Client: The target is penicillin-binding protein activator LpoB.

Target sequence: MKKILTLTMLFALASCGGFQAERVSGDTSDEKSLEITDAWVTRDTENSVETVIQKMKQHKGFKNYLLKLGRRPKVFVAEFSNQTAEPYFPSDDISDEFLTQLSESGEYILIDASAREALLKEIQYQNDGMVSPAEAKKIGNAAGADIMIFGNVRMQPRSRSGKTLKEYTMNIRMTDISRGVEVMRTRTRVNKYSEKSKVGW

Starting nanobody, numbered sequentially along the chain: QVQLVESGGGLVQAEGSLRLSCLVSGDTFSGKALGWYRQAPGKQREFVARITTKGTLSYADSVRGRFTISKDNSKKTLYLQMGSLQPEDTAVYYCRLSDRGSYWGQGTQVTVSS

Backbone model:
């Protein structure tokens, strides 16, 4: 009796204690109780984009570029490429967030949304979702941009003993359109962690 | 199921004001990223204003100083107060709620006559 209850409690605790990341559509104000440990959520988008933009702004190559330009750069932002194994990974939301935070800063002139959408269809991406300097120059000139920003998100999963670690890496690069050369590249990493995977039966 | 219903759109003269509302039903409202987007005829949707998951307010450069975003958690309603309206603000305005993905309203038409 006690051993059966203990085994049931251990199995139930193992299931509860390592609960798969659950999508909660209901509101809870306790971020700990809502922590979906291995899935990408909107806060990850907000934080990772904020981090990568801060790294961009502190990058010596970009700071030197801005000094030489002497004005607010006109920026074409390409869509971030989903290079994860997750086909529904929200790379469009990352692109939107990046545009939004650039707009919030007031330091950049963004290409008109309709013009951007038309030119996005013309970009010939490399296999890793990046844009060659020549392609960036072509599209950037058509947009009247000073710089093009582009990037990808990659993910490396790891699993052991019922734990899942997903290492997401957001990479960005920037091309000077007038010269057709890379101004900077940087990255940020987001680790998503789950203490337990579900096992059938 | 989350549903978003916008209201408060209409026809207004240039320099006029409107207040848009977005009622969220079928889910909780607190702690979500919330925003307003707009789409003019023949154009793509563009960002207008948002409240982040951290509660930070942000605005597109084109509306900063003219528009104010706010919310009422008890009424589960997101607002956009639009002032000093110009003809280029004419668009369908969409409400967005974001959690793991995005939910969108049906949109409300705003028309600013010159």
């Amino acid at each position: 009796m006690k051993k059966i209850l203990t085994l049931t409690m251990l199995f139930a605790l193992a299931s509860c204690g390592g609960f798969q990341a659950e999508r909660v559509s209901g509101d809870t104000s306790d971020e700990k109780s809502l922590e979906i440990t291995d899935a990408w959520v909107t806060r990850d988008t907000e934080n990772s984009v904020e981090t990568v933009i801060q790294k961009m702004k502190q990058h010596k190559g970009f700071k030197n570029y801005l000094l030489k330009l002497g004005r607010r750069p006109k920026v074409f932002v390409a869509e971030f490429s989903n290079q994860t194994a997750e086909p529904y990974f929200p790379s469009d939301d990352i692109s939107d967030e990046f545009l939004t935070q650039l707009s919030e800063s007031g330091e950049y002139i963004l290409i008109d949304a309709s013009a951007r959408e038309a030119l996005l269809k013309e970009i010939q991406y490399q296999n890793d979702g990046m844009v060659s300097p020549a392609e960036a120059k072509k599209i950037g000139n058509a947009a009247g941009a000073d710089i093009m920003i582009f990037g990808n998100v990659r993910m490396q999963p790891r699993s052991r003993s019922g734990k899942t670690l997903k290492e997401y890496t957001m990479n960005i690069r920037m091309t000077d359109i007038s010269r057709g050369v890379e101004v900077m590249r940087t990255r940020t990493r987001v680790n998503k962690y789950s203490e337990k995977s579900k096992v059938g039966w | 199921q989350v549903q978003l219903v916008e209201s408060g759109g209409g026809l207004v003269q240039a320099e006029g004001s409107l207040r848009l509302s977005c009622l969220v039903s079928g889910d909780t409202f607190s702690g979500k990223a919330l925003g307003w987007y707009r789409q003019a005829p023949g154009k793509q949707r563009e960002f207008v204003a948002r409240i982040t998951t951290k509660g930070t307010l942000s605005y597109a450069d084109s509306v900063r100083g003219r528009f104010t975003i706010s919310k009422d958690n008890s009424k589960k309603t997101l607002y956009l107060q639009m002032g000093s309206l110009q003809p280029e603000d004419t668009a369908v305005y969409y409400c967005r709620l974001s959690d793991r993905g995005s939910y969108w309203g049906q949109g409300t038409q705003v028309t600013v006559s010159s």

Consultant: Every structure and outcome here is computed, and none rests on a binding measurement.

Client: What does Y59N do in the nanobody's CDR2?

Consultant: It is predicted to improve binding and is carried forward. The tyrosine only grazes target S103, and the asparagine only grazes E104. The benefit may be indirect, since framework residues Q44 and F47 gain packing against target A113 and E104, respectively.

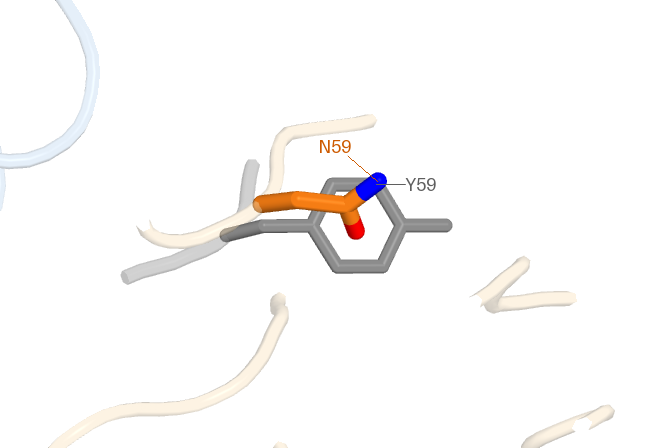
Y59N, with no target residue near enough to draw; close-ups show old side chains in gray, new ones in orange and target residues in blue. Only one of the repeated predictions is pictured each time, with dashes for its possible hydrogen bonds; the text counts only contacts that most of the models share.

Client: What about R50Q+T53I, both in CDR2?

Consultant: Computed binding goes down sharply. In the best design so far, R50 forms salt bridges with target E97 and E104, while T53 hydrogen-bonds to target R43 and E46. The edits remove a charge and a hydroxyl, but the variant has no reliable pose, and their effects cannot be separated.

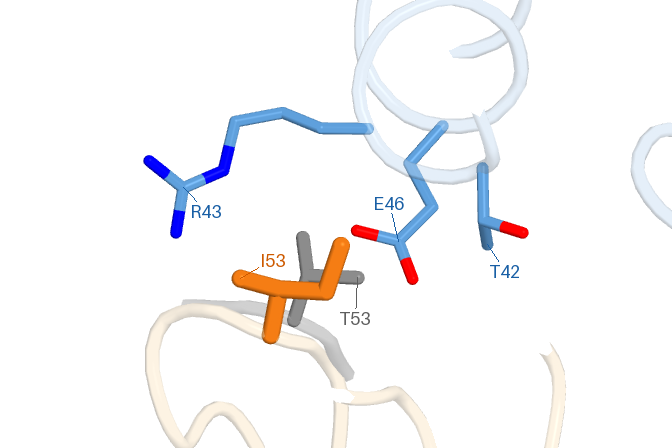
T53I overlaid on the earlier pose, with target T42, R43 and E46.

Client: And T53W+G101N?

Consultant: This pair is predicted to be strongly deleterious, with no dependable placement on the target. Tryptophan may be too bulky for the spot T53 fills against target T42, R43 and E46. G101 in CDR3 only brushes target D93, though replacing it could alter the loop's shape.

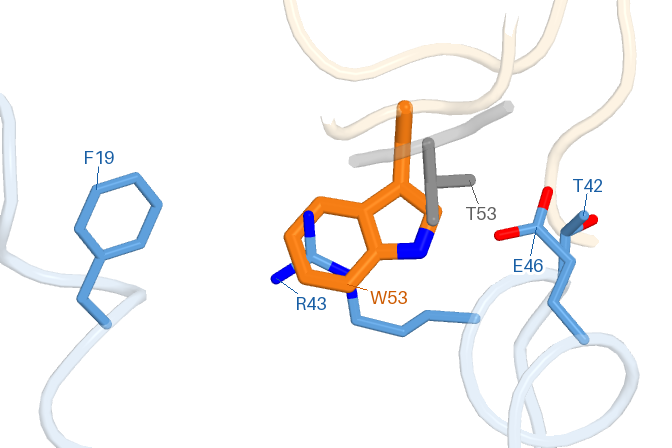
T53W overlaid on the earlier pose, with target F19, T42, R43 and E46.

Client: How does D99G fare in CDR3?

Consultant: It is predicted to weaken binding greatly. D99 holds target T42 through backbone hydrogen bonds, whereas glycine hardly reaches T42 or D93. The nanobody shifts, and its Q44 leaves target S114 and E117 for D112. Glycine's flexibility may loosen the loop that presents this backbone.

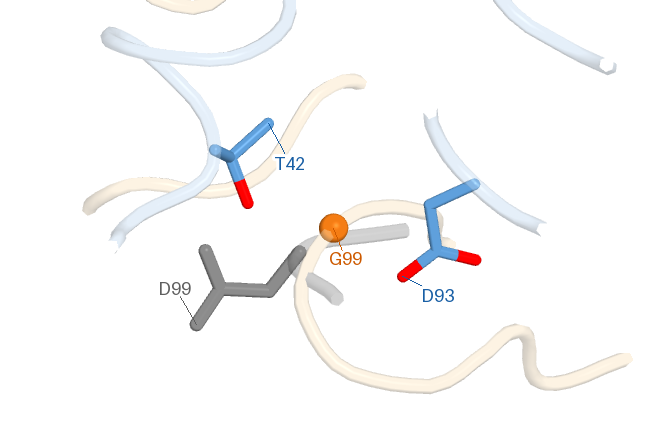
D99G with target T42 and D93, the old binder overlaid on the new pose.

Client: What happens with T53V?

Consultant: Predicted binding falls steeply, and no convincing pose emerges. Valine has nearly threonine's shape but a methyl in place of the hydroxyl. That suggests the side-chain hydrogen bonds to target R43 and E46 matter, and filling the space is not enough.

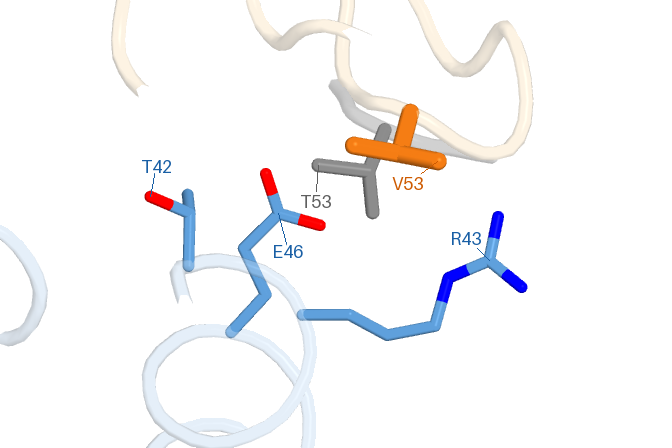
T53V overlaid on the earlier pose, with target T42, R43 and E46.

Client: What does R50K+G101E give?

Consultant: It is predicted to impair binding severely, leaving the pose uncertain. Lysine keeps the charge but may not span target E97 and E104 as arginine's broad tip does. The new glutamate could also be repelled by target D93. Either edit might be responsible.

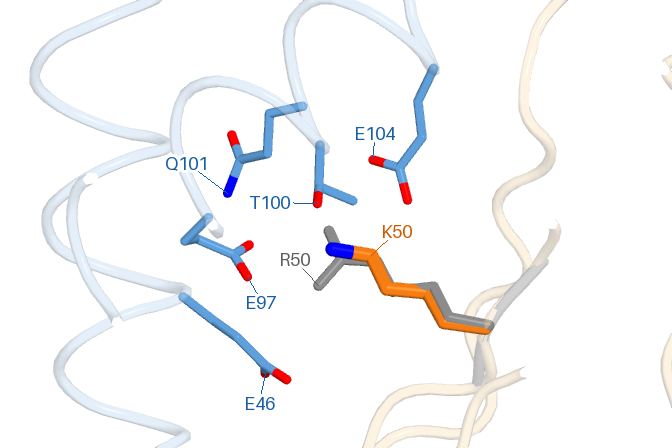
R50K overlaid on the earlier pose, with target E46, E97, T100, Q101 and E104.

Client: How about T52S in CDR2?

Consultant: Computed binding goes down. T52 rests against target E46, and serine, lacking the methyl, makes only faint contact. The nanobody's R50 gains a salt bridge to E46, but its F47 loses contact with target E104. The lost packing probably outweighs the gain.

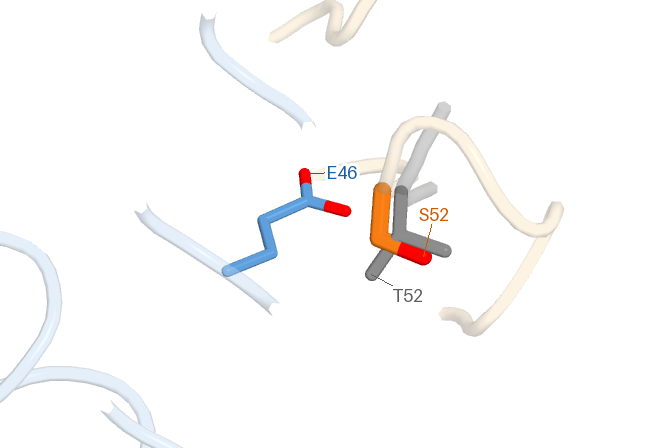
T52S beside target E46.

Client: And the same substitution next door, T53S?

Consultant: That is predicted to be highly deleterious. Serine keeps the backbone hydrogen bonds and the side-chain bond to target E46, but loses the side-chain bond to R43 and the packing on T42 and E46. Neighbouring T52 also slips off E46. Together with the valine result, this suggests position 53 needs both hydroxyl and methyl.

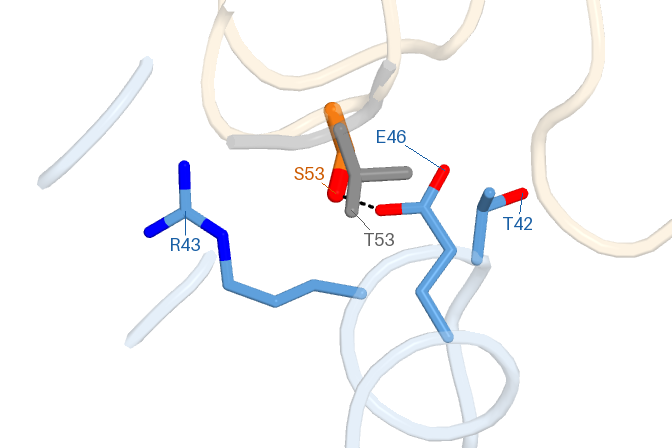
T53S with target T42, R43 and E46, the old binder overlaid on the new pose.

Client: What does S102N do in CDR3?

Consultant: It is predicted to strengthen binding, so it joins Y59N in the best design so far. Serine scarcely meets target D93, while the longer asparagine hydrogen-bonds to it. Framework D61 also gains a backbone hydrogen bond with target S103. These gains apparently outweigh losing the salt bridge from the nanobody's R96 to D93.

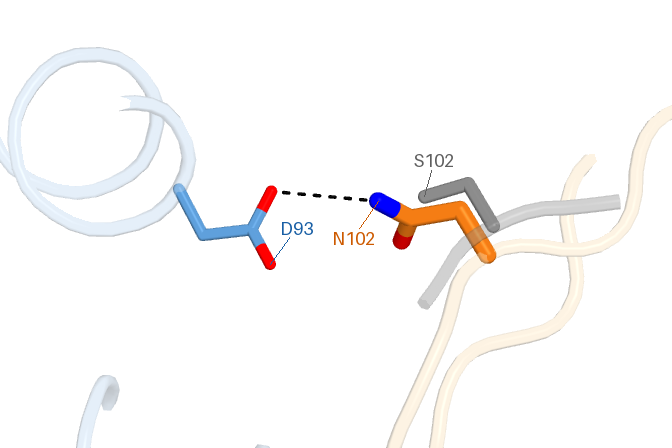
S102N beside target D93.

Client: What about L57K in CDR2?

Consultant: The edit is predicted to impair binding. Neither leucine nor lysine makes lasting contact with the target, so the contacts do not explain it.

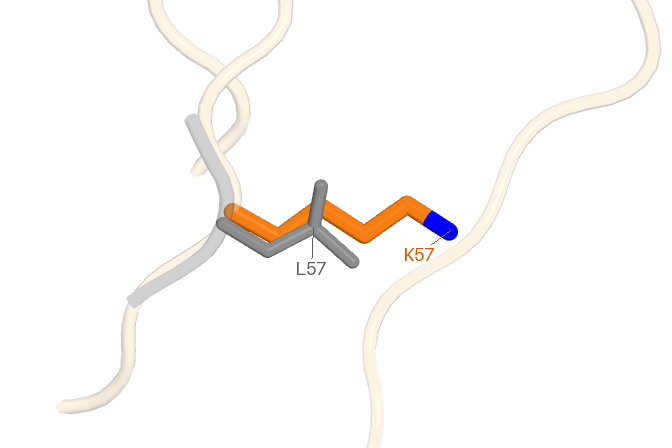
L57K, with no target residue near enough to draw.

Client: How does S98N turn out in CDR3?

Consultant: It is predicted to be deleterious. Asparagine keeps serine's hydrogen bond to target T42 and adds packing there. However, neighbouring D99 loses its backbone-to-backbone bond with T42, and the nanobody's T53 and D61 lose contacts with target R43 and S103. The larger side chain may nudge the loop out of place.

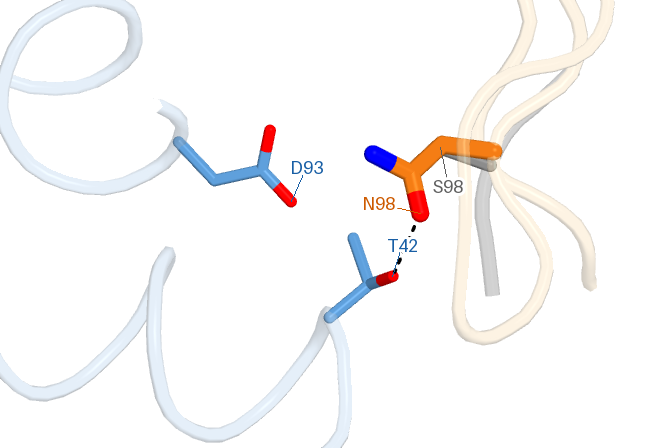
S98N with target T42 and D93.

Client: And T53S+D99P?

Consultant: Computed binding drops a long way. S53 no longer hydrogen-bonds to target R43. Proline, which has no backbone NH, lies against target T42 and D93 without D99's hydrogen bonds. The pose moves, drawing the nanobody's Q44 off target A113 and S114, although its R100 gains a salt bridge to D93. T53S is already costly alone, so proline's share is unclear.

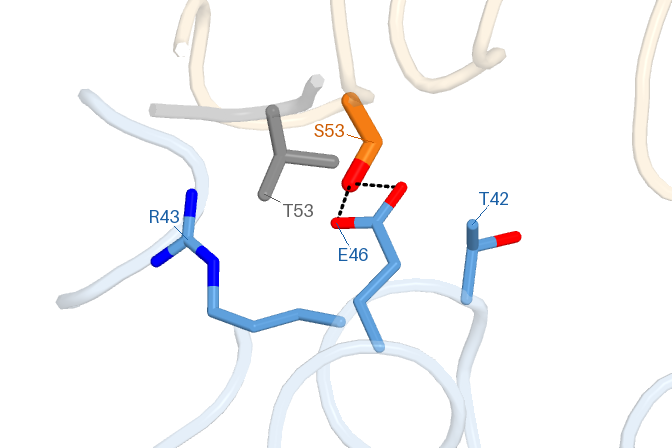
T53S with target T42, R43 and E46.

Client: What is the outcome of R50H+R100F?

Consultant: The pair is predicted to weaken binding markedly and yields no trustworthy pose. Histidine is shorter and mostly uncharged, a poor substitute for R50 between target E97 and E104. R100 in CDR3 lies against target V41, and whether phenylalanine alone could do that remains open.

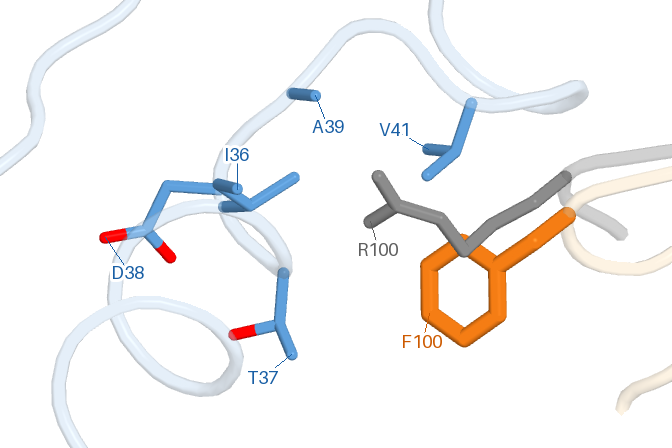
R100F overlaid on the earlier pose, with target I36, T37, D38, A39 and V41.

Client: What about A33S+S58G, in CDR1 and CDR2?

Consultant: Computed binding goes up, and both edits are kept. Alanine only skims target T42 and E46, whereas S33 hydrogen-bonds to E46. G58 gives up serine's hydrogen bond and packing with target E104. Elsewhere, the nanobody's R50 gains a salt bridge to E46 and its R64 bonds to the backbone of target S103, while its D61 leaves target G106. Better engagement of E46 is a plausible cause, but neither edit is tested alone.

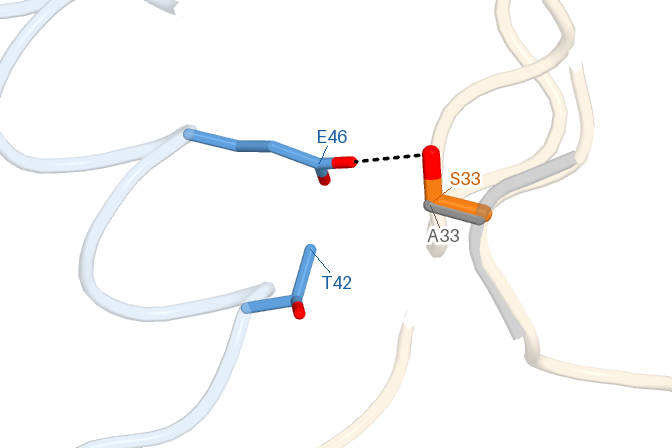
A33S with target T42 and E46, the old binder overlaid on the new pose.

Client: How does T53G+D99P compare?

Consultant: It is predicted to impair binding heavily, and the pose is unresolved. Glycine removes the side chain that fits against target T42, R43 and E46, while proline may disrupt the backbone pairing with T42. Both could contribute.

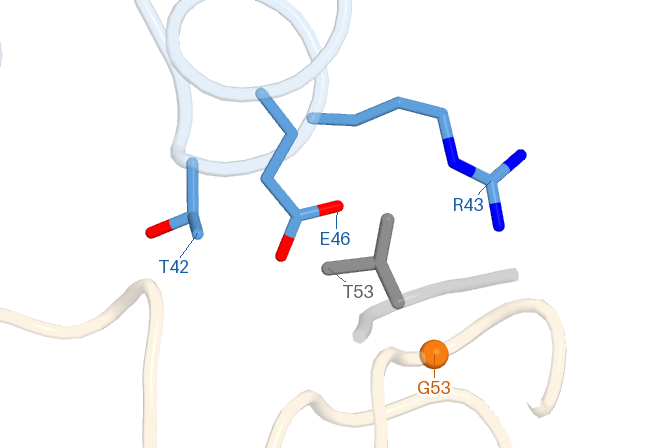
T53G overlaid on the earlier pose, with target T42, R43 and E46.

Client: And K54D in CDR2?

Consultant: Predicted binding is far weaker, with no credible pose. K54 hydrogen-bonds to target N47 and, in the starting design, also forms a salt bridge with E50. Aspartate is shorter and brings a negative charge near that glutamate, so repulsion is a likely factor.

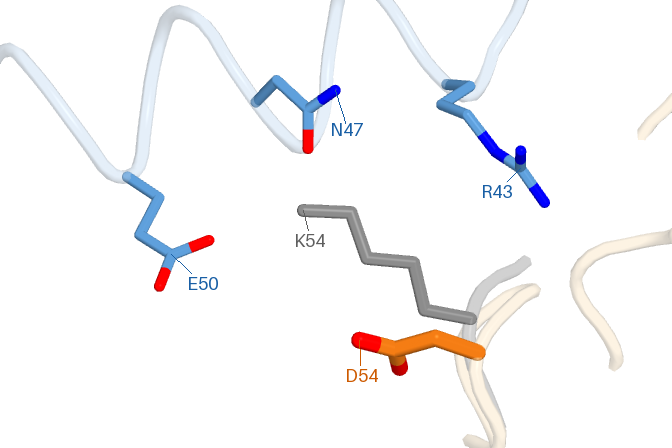
K54D overlaid on the earlier pose, with target R43, N47 and E50.

Client: Which design is best overall?

Consultant: The one carrying A33S+S58G+Y59N+S102N. It is predicted to bind far better than the start, and its interface is modelled with confidence.

Final sequence: QVQLVESGGGLVQAEGSLRLSCLVSGDTFSGKSLGWYRQAPGKQREFVARITTKGTLGNADSVRGRFTISKDNSKKTLYLQMGSLQPEDTAVYYCRLSDRGNYWGQGTQVTVSS

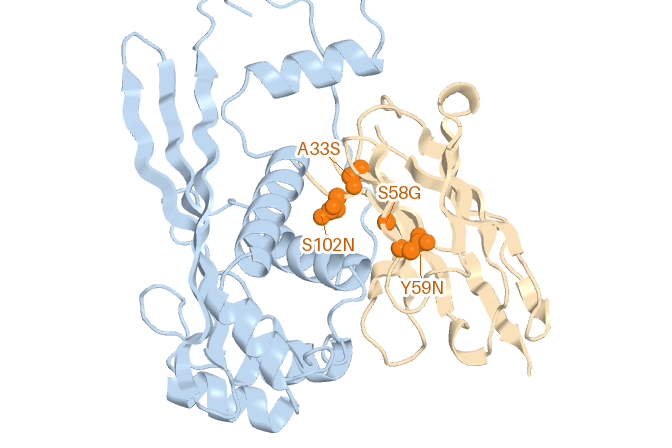
The final complex, with the target in pale blue, the binder in pale orange and the changed side chains as orange spheres.

Client: What does this target want from a binder?

Consultant: The predictions favor positive and hydrogen-bonding side chains facing its acidic helices. On the nanobody, that means arginine at 50 for target E46, E97 and E104, lysine at 54 near N47, and asparagine at 102 for D93. Threonine suits 52, where it rests on target E46, and especially 53, where hydroxyl and methyl both appear necessary. Serine at 33, also reaching E46, is favored together with glycine at 58, and asparagine at 59 seems to help indirectly.

In CDR3, a small serine at 98 and aspartate at 99 preserve the hydrogen bonds to target T42. Framework Q44, F47, D61 and R64 extend the interface across target T100, S103, E104 and A113 to E117.

The predictions argue against replacing T53, trimming T52, enlarging S98, or placing an acid at 54, lysine at 57 or glycine at 99. Every variant altering R50 also fares much worse, though always alongside another edit.